# Minibinder mutations against an alphaproteobacterial HD domain-containing protein

The target was an HD domain-containing protein from Alphaproteobacteria.

Target sequence: MVRLASLEDVERLYAAHGGLTYGEGVTQMEHAAQCAALAQAEGAPASLVAAALLHDVGHLLTANEHAADAGLDERHEITGAQALKGLFGEAVRTPIALHVAAKRYLCFAEPGYFEALSPASVKSLALQGGPFDAGQAAAFERRPYWREAAALRRWDDLGKREDISGGTVADYESLLRGLLE

Starting binder: GMRLSELPGAARRFIAEIREALAKARERAARDGLDPAARRQIERLRFLLRHALSWVDPQDIRLQQ

Structure prediction before any mutation:
């Protein structure tokens, strides 16, 4: 079980592995920064901006960008949230842990959502259990931070522009330090 | 809504990048024609820009464009 002990560990991880793409056409660093910038522009609280920035950190920890092609559910949302324990509180970690469930939820709850998913997101969705049914969606709506996770997932879907940098983790250092436990 | 100048620096830089990408895509389409791929790119950039400006006063957006 990997734990990130400091903000400097997080920064080093993005420096080392932020160039991975996971089939989306953007790097992990570009994706993270675009999601955080969208959250910030939409007035999200600092904790949810941090969650948007760091939501895919689990991908960087396993560094297996071809897992879905091999038929493997990496469970990056769980790995990432667990790695941030002790560093950030539940307001950051829980939306991250739930953001794959939020994808499955939105496939059920929002007409047209499934059809708009990227090819990589469709492939991973199948490995992750597919769209929720009504009972699973109702259960998701009872989870703490479920709305935040759904918002995060929408930014996750949007923050995939190949022609936009979006910034870096360094742009958020002051915000992240204010959230450290 | 808030004014565009009141957004955090990272958010303002992101908006500027989107605007620049959109201007370049429109210039290329004007020069080379608006094929389906170019139309899709412009639509996606406009959609992204709308989301990024969702907390900015619509009057402030119009006056600054």
């Amino acid at each position: 079980m990997v734990r990130l002990a400091s903000l400097e560990d997080v920064e080093r991880l993005y420096a080392a592995h932020g160039g991975l793409t996971y089939g989306e056409g953007v790097t992990q660093m570009e994706h993270a920064a675009q999601c955080a910038a969208l959250a910030q522009a939409e007035g999200a609280p600092a904790s949810l901006v941090a969650a948007a920035l760091l939501h895919d950190v689990g991908h960087l920890l396993t560094a297996n960008e071809h897992a879905a092609d091999a038929g493997l559910d990496e469970r990056h949302e769980i790995t990432g949230a667990q790695a941030l324990k002790g560093l950030f509180g539940e307001a950051v970690r829980t939306p991250i842990a739930l953001h794959v469930a939020a994808k499955r939820y939105l496939c059920f709850a929002e007409p047209g959502y499934f059809e708009a998913l990227s090819p990589a997101s469709v492939k991973s969705l199948a490995l992750q259990g597919g769209p929720f049914d009504a009972g699973q969606a109702a259960a998701f709506e009872r989870r703490p931070y479920w709305r935040e996770a759904a918002a995060l997932r929408r930014w996750d879907d949007l923050g995939k522009r190949e022609d936009i940098s979006g910034g870096t983790v360094a742009d958020y250092e002051s915000l992240l330090r204010g959230l450290l436990e | 809504g808030m004014r565009l100048s009141e957004l955090p620096g990272a958010a303002r830089r992101f908006i500027a990048e989107i605007r620049e990408a959109l201007a370049k895509a429109r210039e290329r389409a004007a020069r080379d024609g608006l094929d389906p791929a170019a139309r899709r790119q412009i639509e996606r950039l406009r959609f992204l820009l709308r989301h990024a400006l969702s907390w900015v006063d619509p009057q402030d957006i119009r006056l600054q464009q």

All structures and effects on binding were computed, not measured.

## Gln41Arg

Gln41Arg, in the binder's second helix, was predicted to leave the stability of the complex essentially unchanged. A hydrogen bond to target Asp163 became a salt bridge with some packing, while binder Leu45 lost its contact with target Arg161. Gain and loss may have cancelled, and the starting binder remained the template, the best design so far.

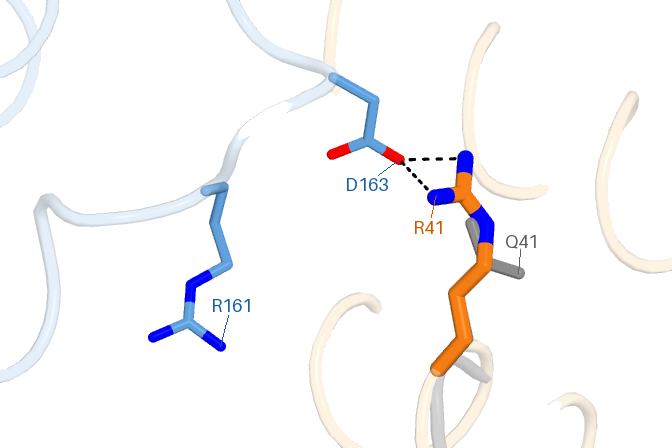
Gln41Arg beside target Arg161 and Asp163, with the old side chain in gray, the new one in orange and target residues in blue. The close-ups each come from a single predicted structure, whose polar contacts are dashed; the text follows the consensus of the predictions, so the two can differ.

## Leu48Glu

The mutation Leu48Glu was predicted to destabilize the complex. This second-helix leucine had rested against target Leu38 and Arg161, and with glutamate the binder could not be placed reliably. An acid might seem to suit the nearby arginine, but losing hydrophobic packing and partly burying a charge probably cost more. Leu48 stayed.

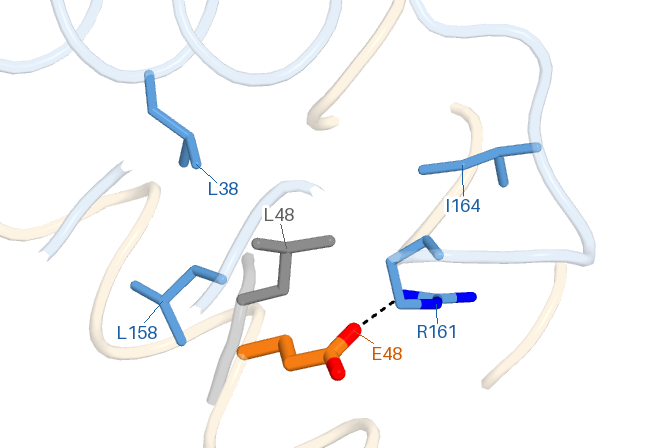
Leu48Glu among target Leu38, Leu158, Arg161 and Ile164.

## Phe14His

In the first helix, Phe14His also came out as destabilizing in the prediction. Phenylalanine had nestled among target Gln34, Ala37, Leu38 and Ile164, whereas this candidate had no dependable binding mode. The smaller, more polar ring was presumably a poor match for that largely nonpolar patch, and the template was kept.

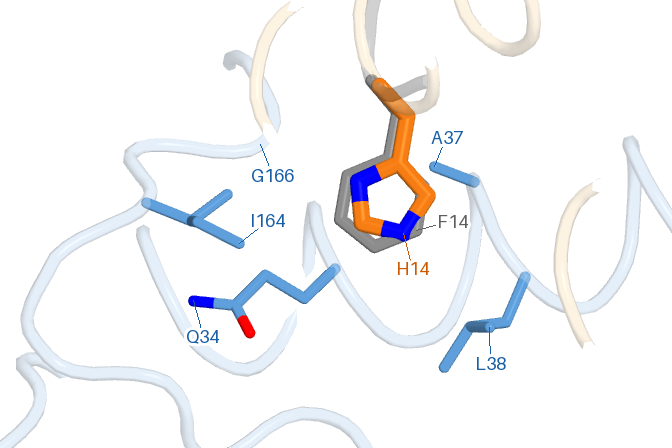
Phe14His overlaid on the template's pose, with target Gln34, Ala37, Leu38 and Ile164.

## Ala52Val

Ala52Val was predicted to stabilize the complex greatly, and this candidate became the template. Both side chains only grazed target Leu38 and Ala41 from the second helix. Binder Leu48 even lost its packing against target Leu38, and binder Trp55 lost its hydrogen bond to the target's Glu42 backbone and its contact with Gly43. Valine may have filled space better, but the contacts did not explain the gain.

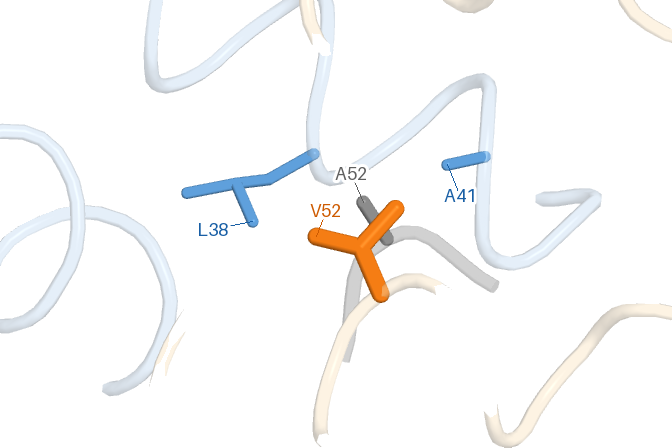
Ala52Val next to target Leu38 and Ala41.

## Ala11Ser + Ala21His

Strong destabilization was predicted for Ala11Ser + Ala21His, and neither mutation was kept. In the first helix, Ala11 had sat against target Gln40 and Ala41, and Ala21 against target Asp163. The candidate's position on the target was uncertain. A hydroxyl at one close contact or a bulky ring at the other could have been responsible.

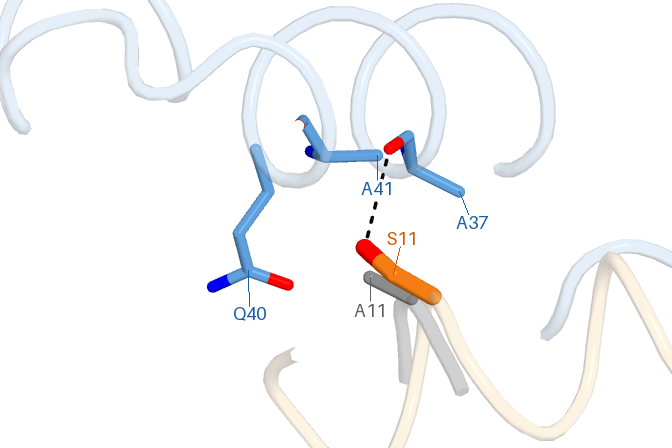
Ala11Ser with target Ala37, Gln40 and Ala41.

## Arg44Leu

With Arg44Leu, the modelled complex was destabilized, so the template stood. The second-helix arginine had lain against target Arg161 despite their like charges, while leucine hardly reached it. The packing of the long side chain was apparently worth more than relief from the repulsion.

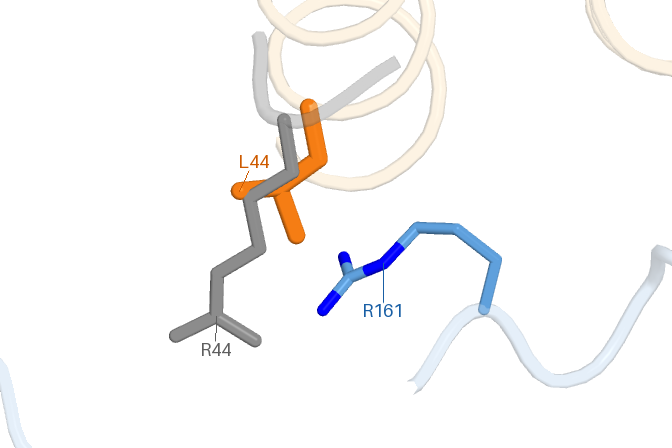
Arg44Leu opposite target Arg161.

## Glu17Ile + Trp55Asn

Glu17Ile + Trp55Asn was predicted to destabilize the complex severely and was dropped. Binder Glu17 had packed against target Ile164 and Ser165 and hydrogen-bonded to the backbone of Ser165 and Gly166, while binder Trp55 had leaned on target Glu42. No trustworthy arrangement emerged for the candidate. Isoleucine's side chain cannot form those bonds and asparagine offers much less surface than tryptophan, so either mutation may have hurt.

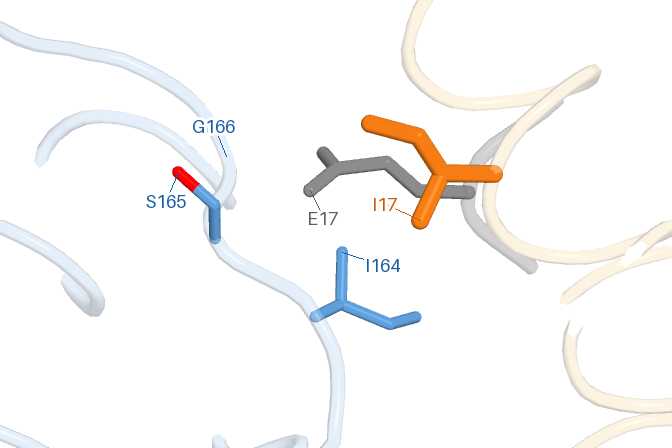
Glu17Ile alongside target Ile164, Ser165 and Gly166.

## Ala10Pro

Ala10Pro stabilized the complex in the prediction and was carried into the template. Proline kept alanine's contact with target Tyr172, and neighbouring binder Ala11 gained a hydrogen bond from its backbone to target Gln40. Proline is often tolerated at the beginning of a helix, where this one sat, and its rigidity may have held the backbone in a favorable position.

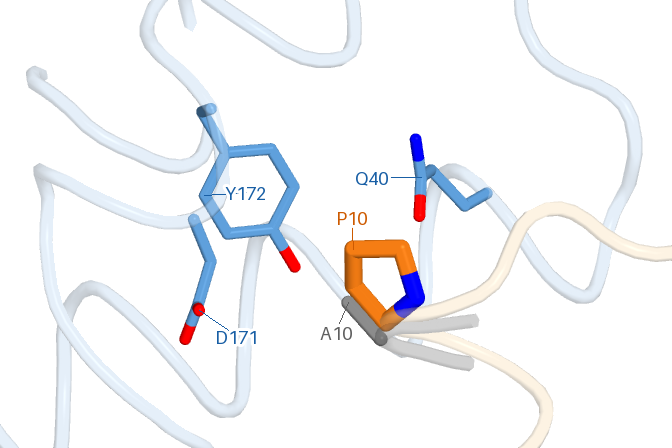
Ala10Pro near target Gln40, Asp171 and Tyr172.

## Arg13Leu + Glu17His

For Arg13Leu + Glu17His, the predicted destabilization was large, and the template was retained. Binder Arg13 had formed a salt bridge with target Asp171, and binder Glu17 had bonded to the target backbone at Ser165 and Gly166. Without these charged first-helix residues, the binder found no well-defined position. Lost polar anchoring was a likely cause, though the two effects could not be separated.

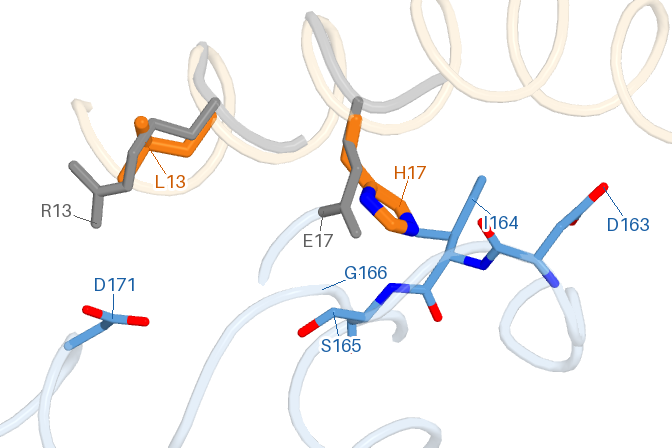
Arg13Leu + Glu17His overlaid on the template's pose, with target Ile164, Ser165, Gly166 and Asp171.

## Pro8Leu + Phe14Pro

The candidate carrying Pro8Leu + Phe14Pro was predicted to destabilize the complex sharply and was set aside. Pro8, in a binder loop, had touched target Gln40, and Phe14 had covered the patch around target Leu38 and Ile164. The new contacts could not be assigned with confidence. Proline at 14 removed the aromatic ring and probably distorted the helix, though the loop mutation may also have contributed.

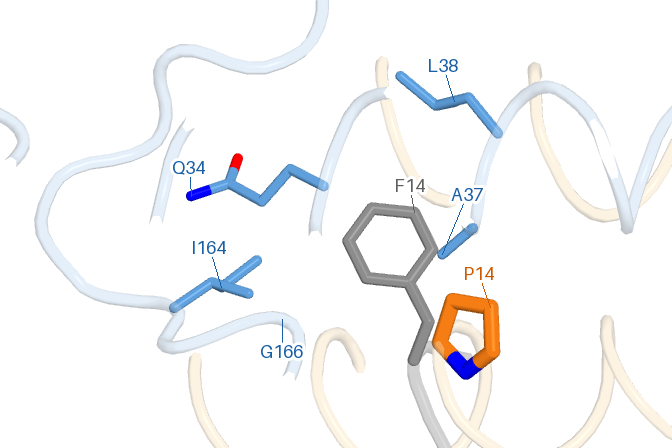
Phe14Pro overlaid on the template's pose, with target Gln34, Ala37, Leu38 and Ile164.

## Lys24Arg + His51Leu

Together, Lys24Arg + His51Leu were predicted to stabilize the complex, and both entered the template. In the first helix, Lys24 had made no lasting contact, whereas arginine hydrogen-bonded to the backbone of target Asp163. In the second, leucine took over histidine's packing against target Leu158.

Binder Leu48 also gained contact with target Leu158, and binder Trp55 with target Leu38. The like charges of binder Arg44 and target Arg161 were no longer close, and binder Leu45 lost contact with target Asp163. The benefit could have come from the new hydrogen bond, a better hydrophobic cluster or both.

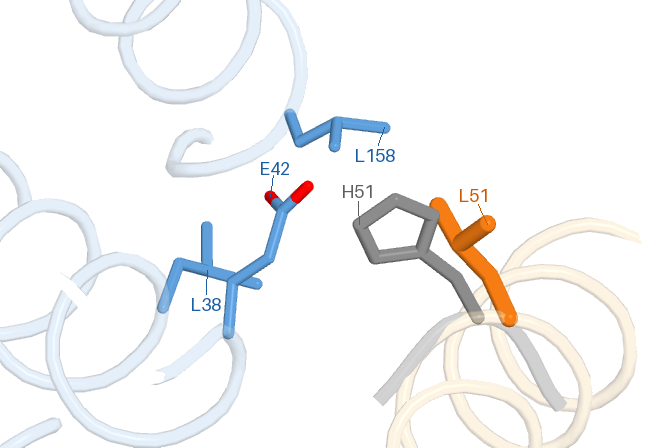
His51Leu with target Leu38, Glu42 and Leu158.

## Trp55Gln

Trp55Gln had a destabilizing predicted effect and was not adopted. The second-helix tryptophan had spanned target Leu38, Ala41 and Glu42, while glutamine touched Glu42 and hydrogen-bonded to the Ala41 backbone. Binder Leu51 and Val52 picked up contacts with target Glu42 and Ala41, respectively, but binder Leu48 and Leu51 both came off target Leu158, and the charge of binder Arg44 again approached target Arg161. The new contacts seemingly could not make up for the lost hydrophobic packing.

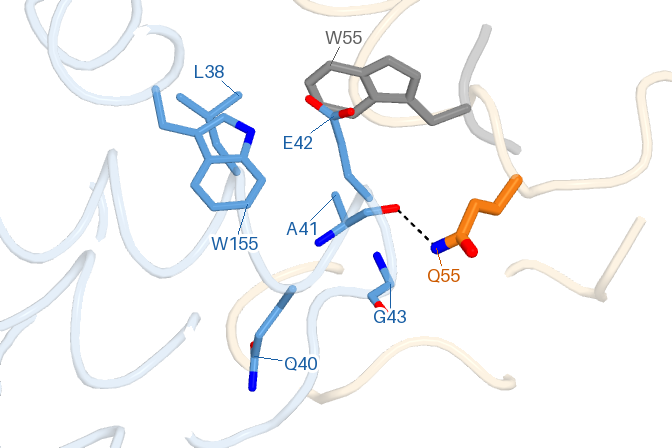
Trp55Gln near target Leu38, Ala41, Glu42 and Gly43.

## Pro10Phe + Phe14Tyr

Pro10Phe + Phe14Tyr heavily destabilized the modelled complex, leaving the template as it was. Binder Pro10 had met target Tyr172, and binder Phe14 the patch around target Ala37 and Leu38, but the candidate gave no reliable bound structure. Tyrosine's hydroxyl may have lacked room or a partner, or phenylalanine may have disturbed the start of the helix.

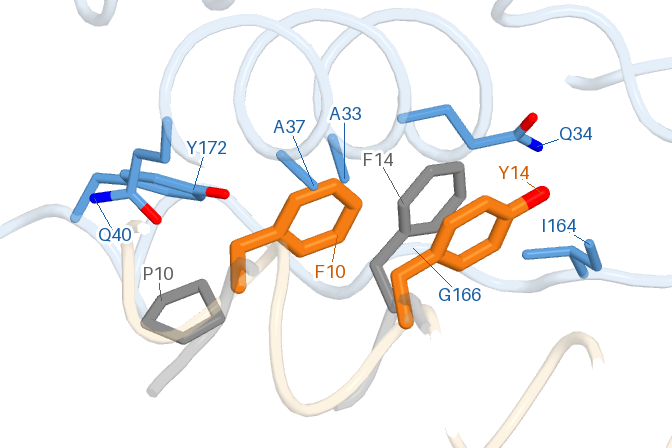
Pro10Phe + Phe14Tyr overlaid on the template's pose, with target Gln34, Ala37, Gln40, Ile164 and Tyr172.

## Gln41Arg on the updated template

In this background, Gln41Arg was again predicted to be about neutral and was not kept. Glutamine now only brushed target Asp163, and arginine formed a salt bridge with it. Surface salt bridges often yield little because both charges are already well hydrated, which could explain the result on both templates.

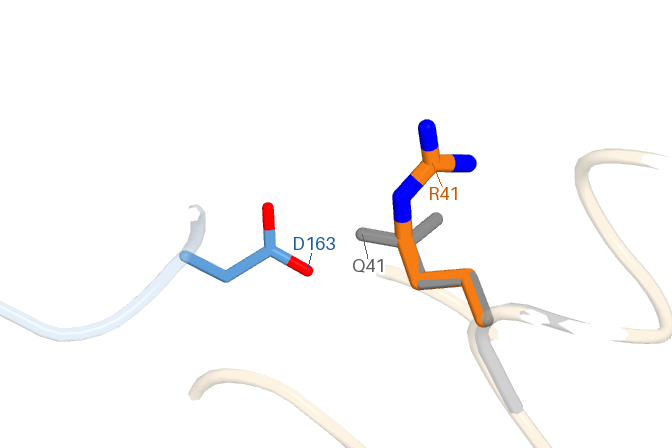
Gln41Arg facing target Asp163.

## Val52Ala

The reversion Val52Ala was predicted to destabilize the complex greatly, so valine stayed. Valine had lightly touched target Leu38 and Ala41, and alanine reached only Ala41. Binder Ala11 lost its hydrogen bond to target Gln40, and binder Leu48 and Trp55 lost their packing on target Leu158 and Leu38, respectively. New contacts appeared from binder Leu51 to target Glu42 and from binder Trp55 to target Gly43. Valine may have influenced how the whole binder sat, although its own contacts again explained little.

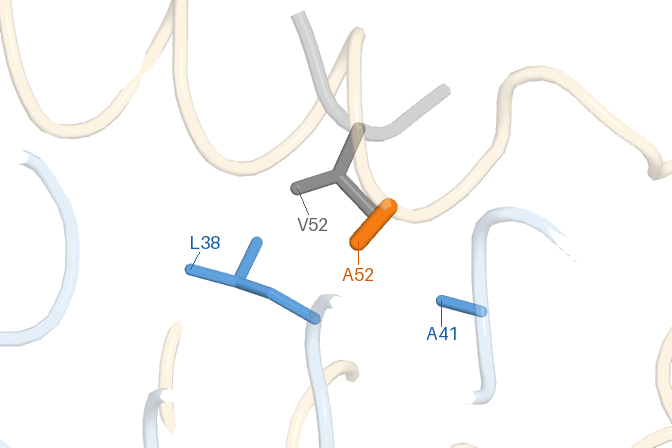
Val52Ala next to target Leu38 and Ala41.

## The overall best design and what the target wanted

The best design carried Ala10Pro + Lys24Arg + His51Leu + Ala52Val. Its interface was modelled with confidence, and its complex was predicted to be far more stable than the starting one.

Final binder: GMRLSELPGPARRFIAEIREALARARERAARDGLDPAARRQIERLRFLLRLVLSWVDPQDIRLQQ

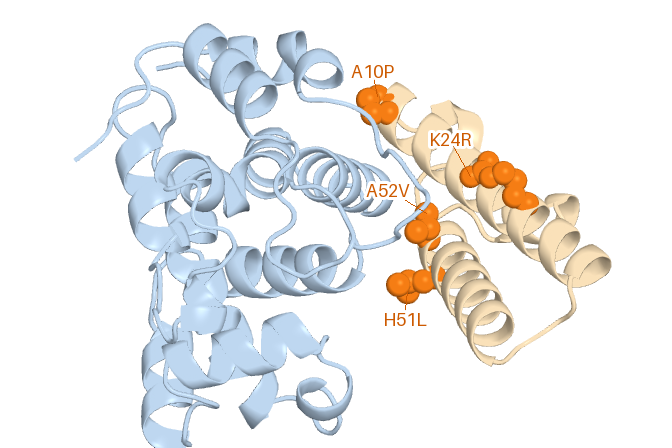
The whole final complex, with the target in pale blue, the binder in pale orange and side chains that differ from the start as orange spheres.

On the binder's first helix, the predictions favored phenylalanine at 14, against target Ala37, Leu38 and Ile164, and proline at 10, beside target Tyr172. Charged side chains supplied polar contacts: binder Arg13 paired with target Asp171, binder Glu17 bonded to the target's loop backbone, and binder Arg24 and Arg28 engaged target Asp163. Support for Arg13, Glu17, Arg24 and the small alanines at 11 and 21 came only from paired mutations, and Arg28 was never varied.

On the second helix, the predictions favored a hydrophobic face toward target Leu38, Ala41 and Leu158, made of binder Leu48, Val52 and Trp55, along with Leu51, which was tested only in a pair. Valine at 52 was strongly preferred to alanine in both backgrounds despite its light contacts. Arginine did better than leucine at 44, and either glutamine or arginine served at 41.

The changes to avoid, as predicted, were more polar side chains at binder positions 14, 48 and 55, alanine at 52, and combinations that replaced Phe14, Glu17 or the alanines at 11 and 21.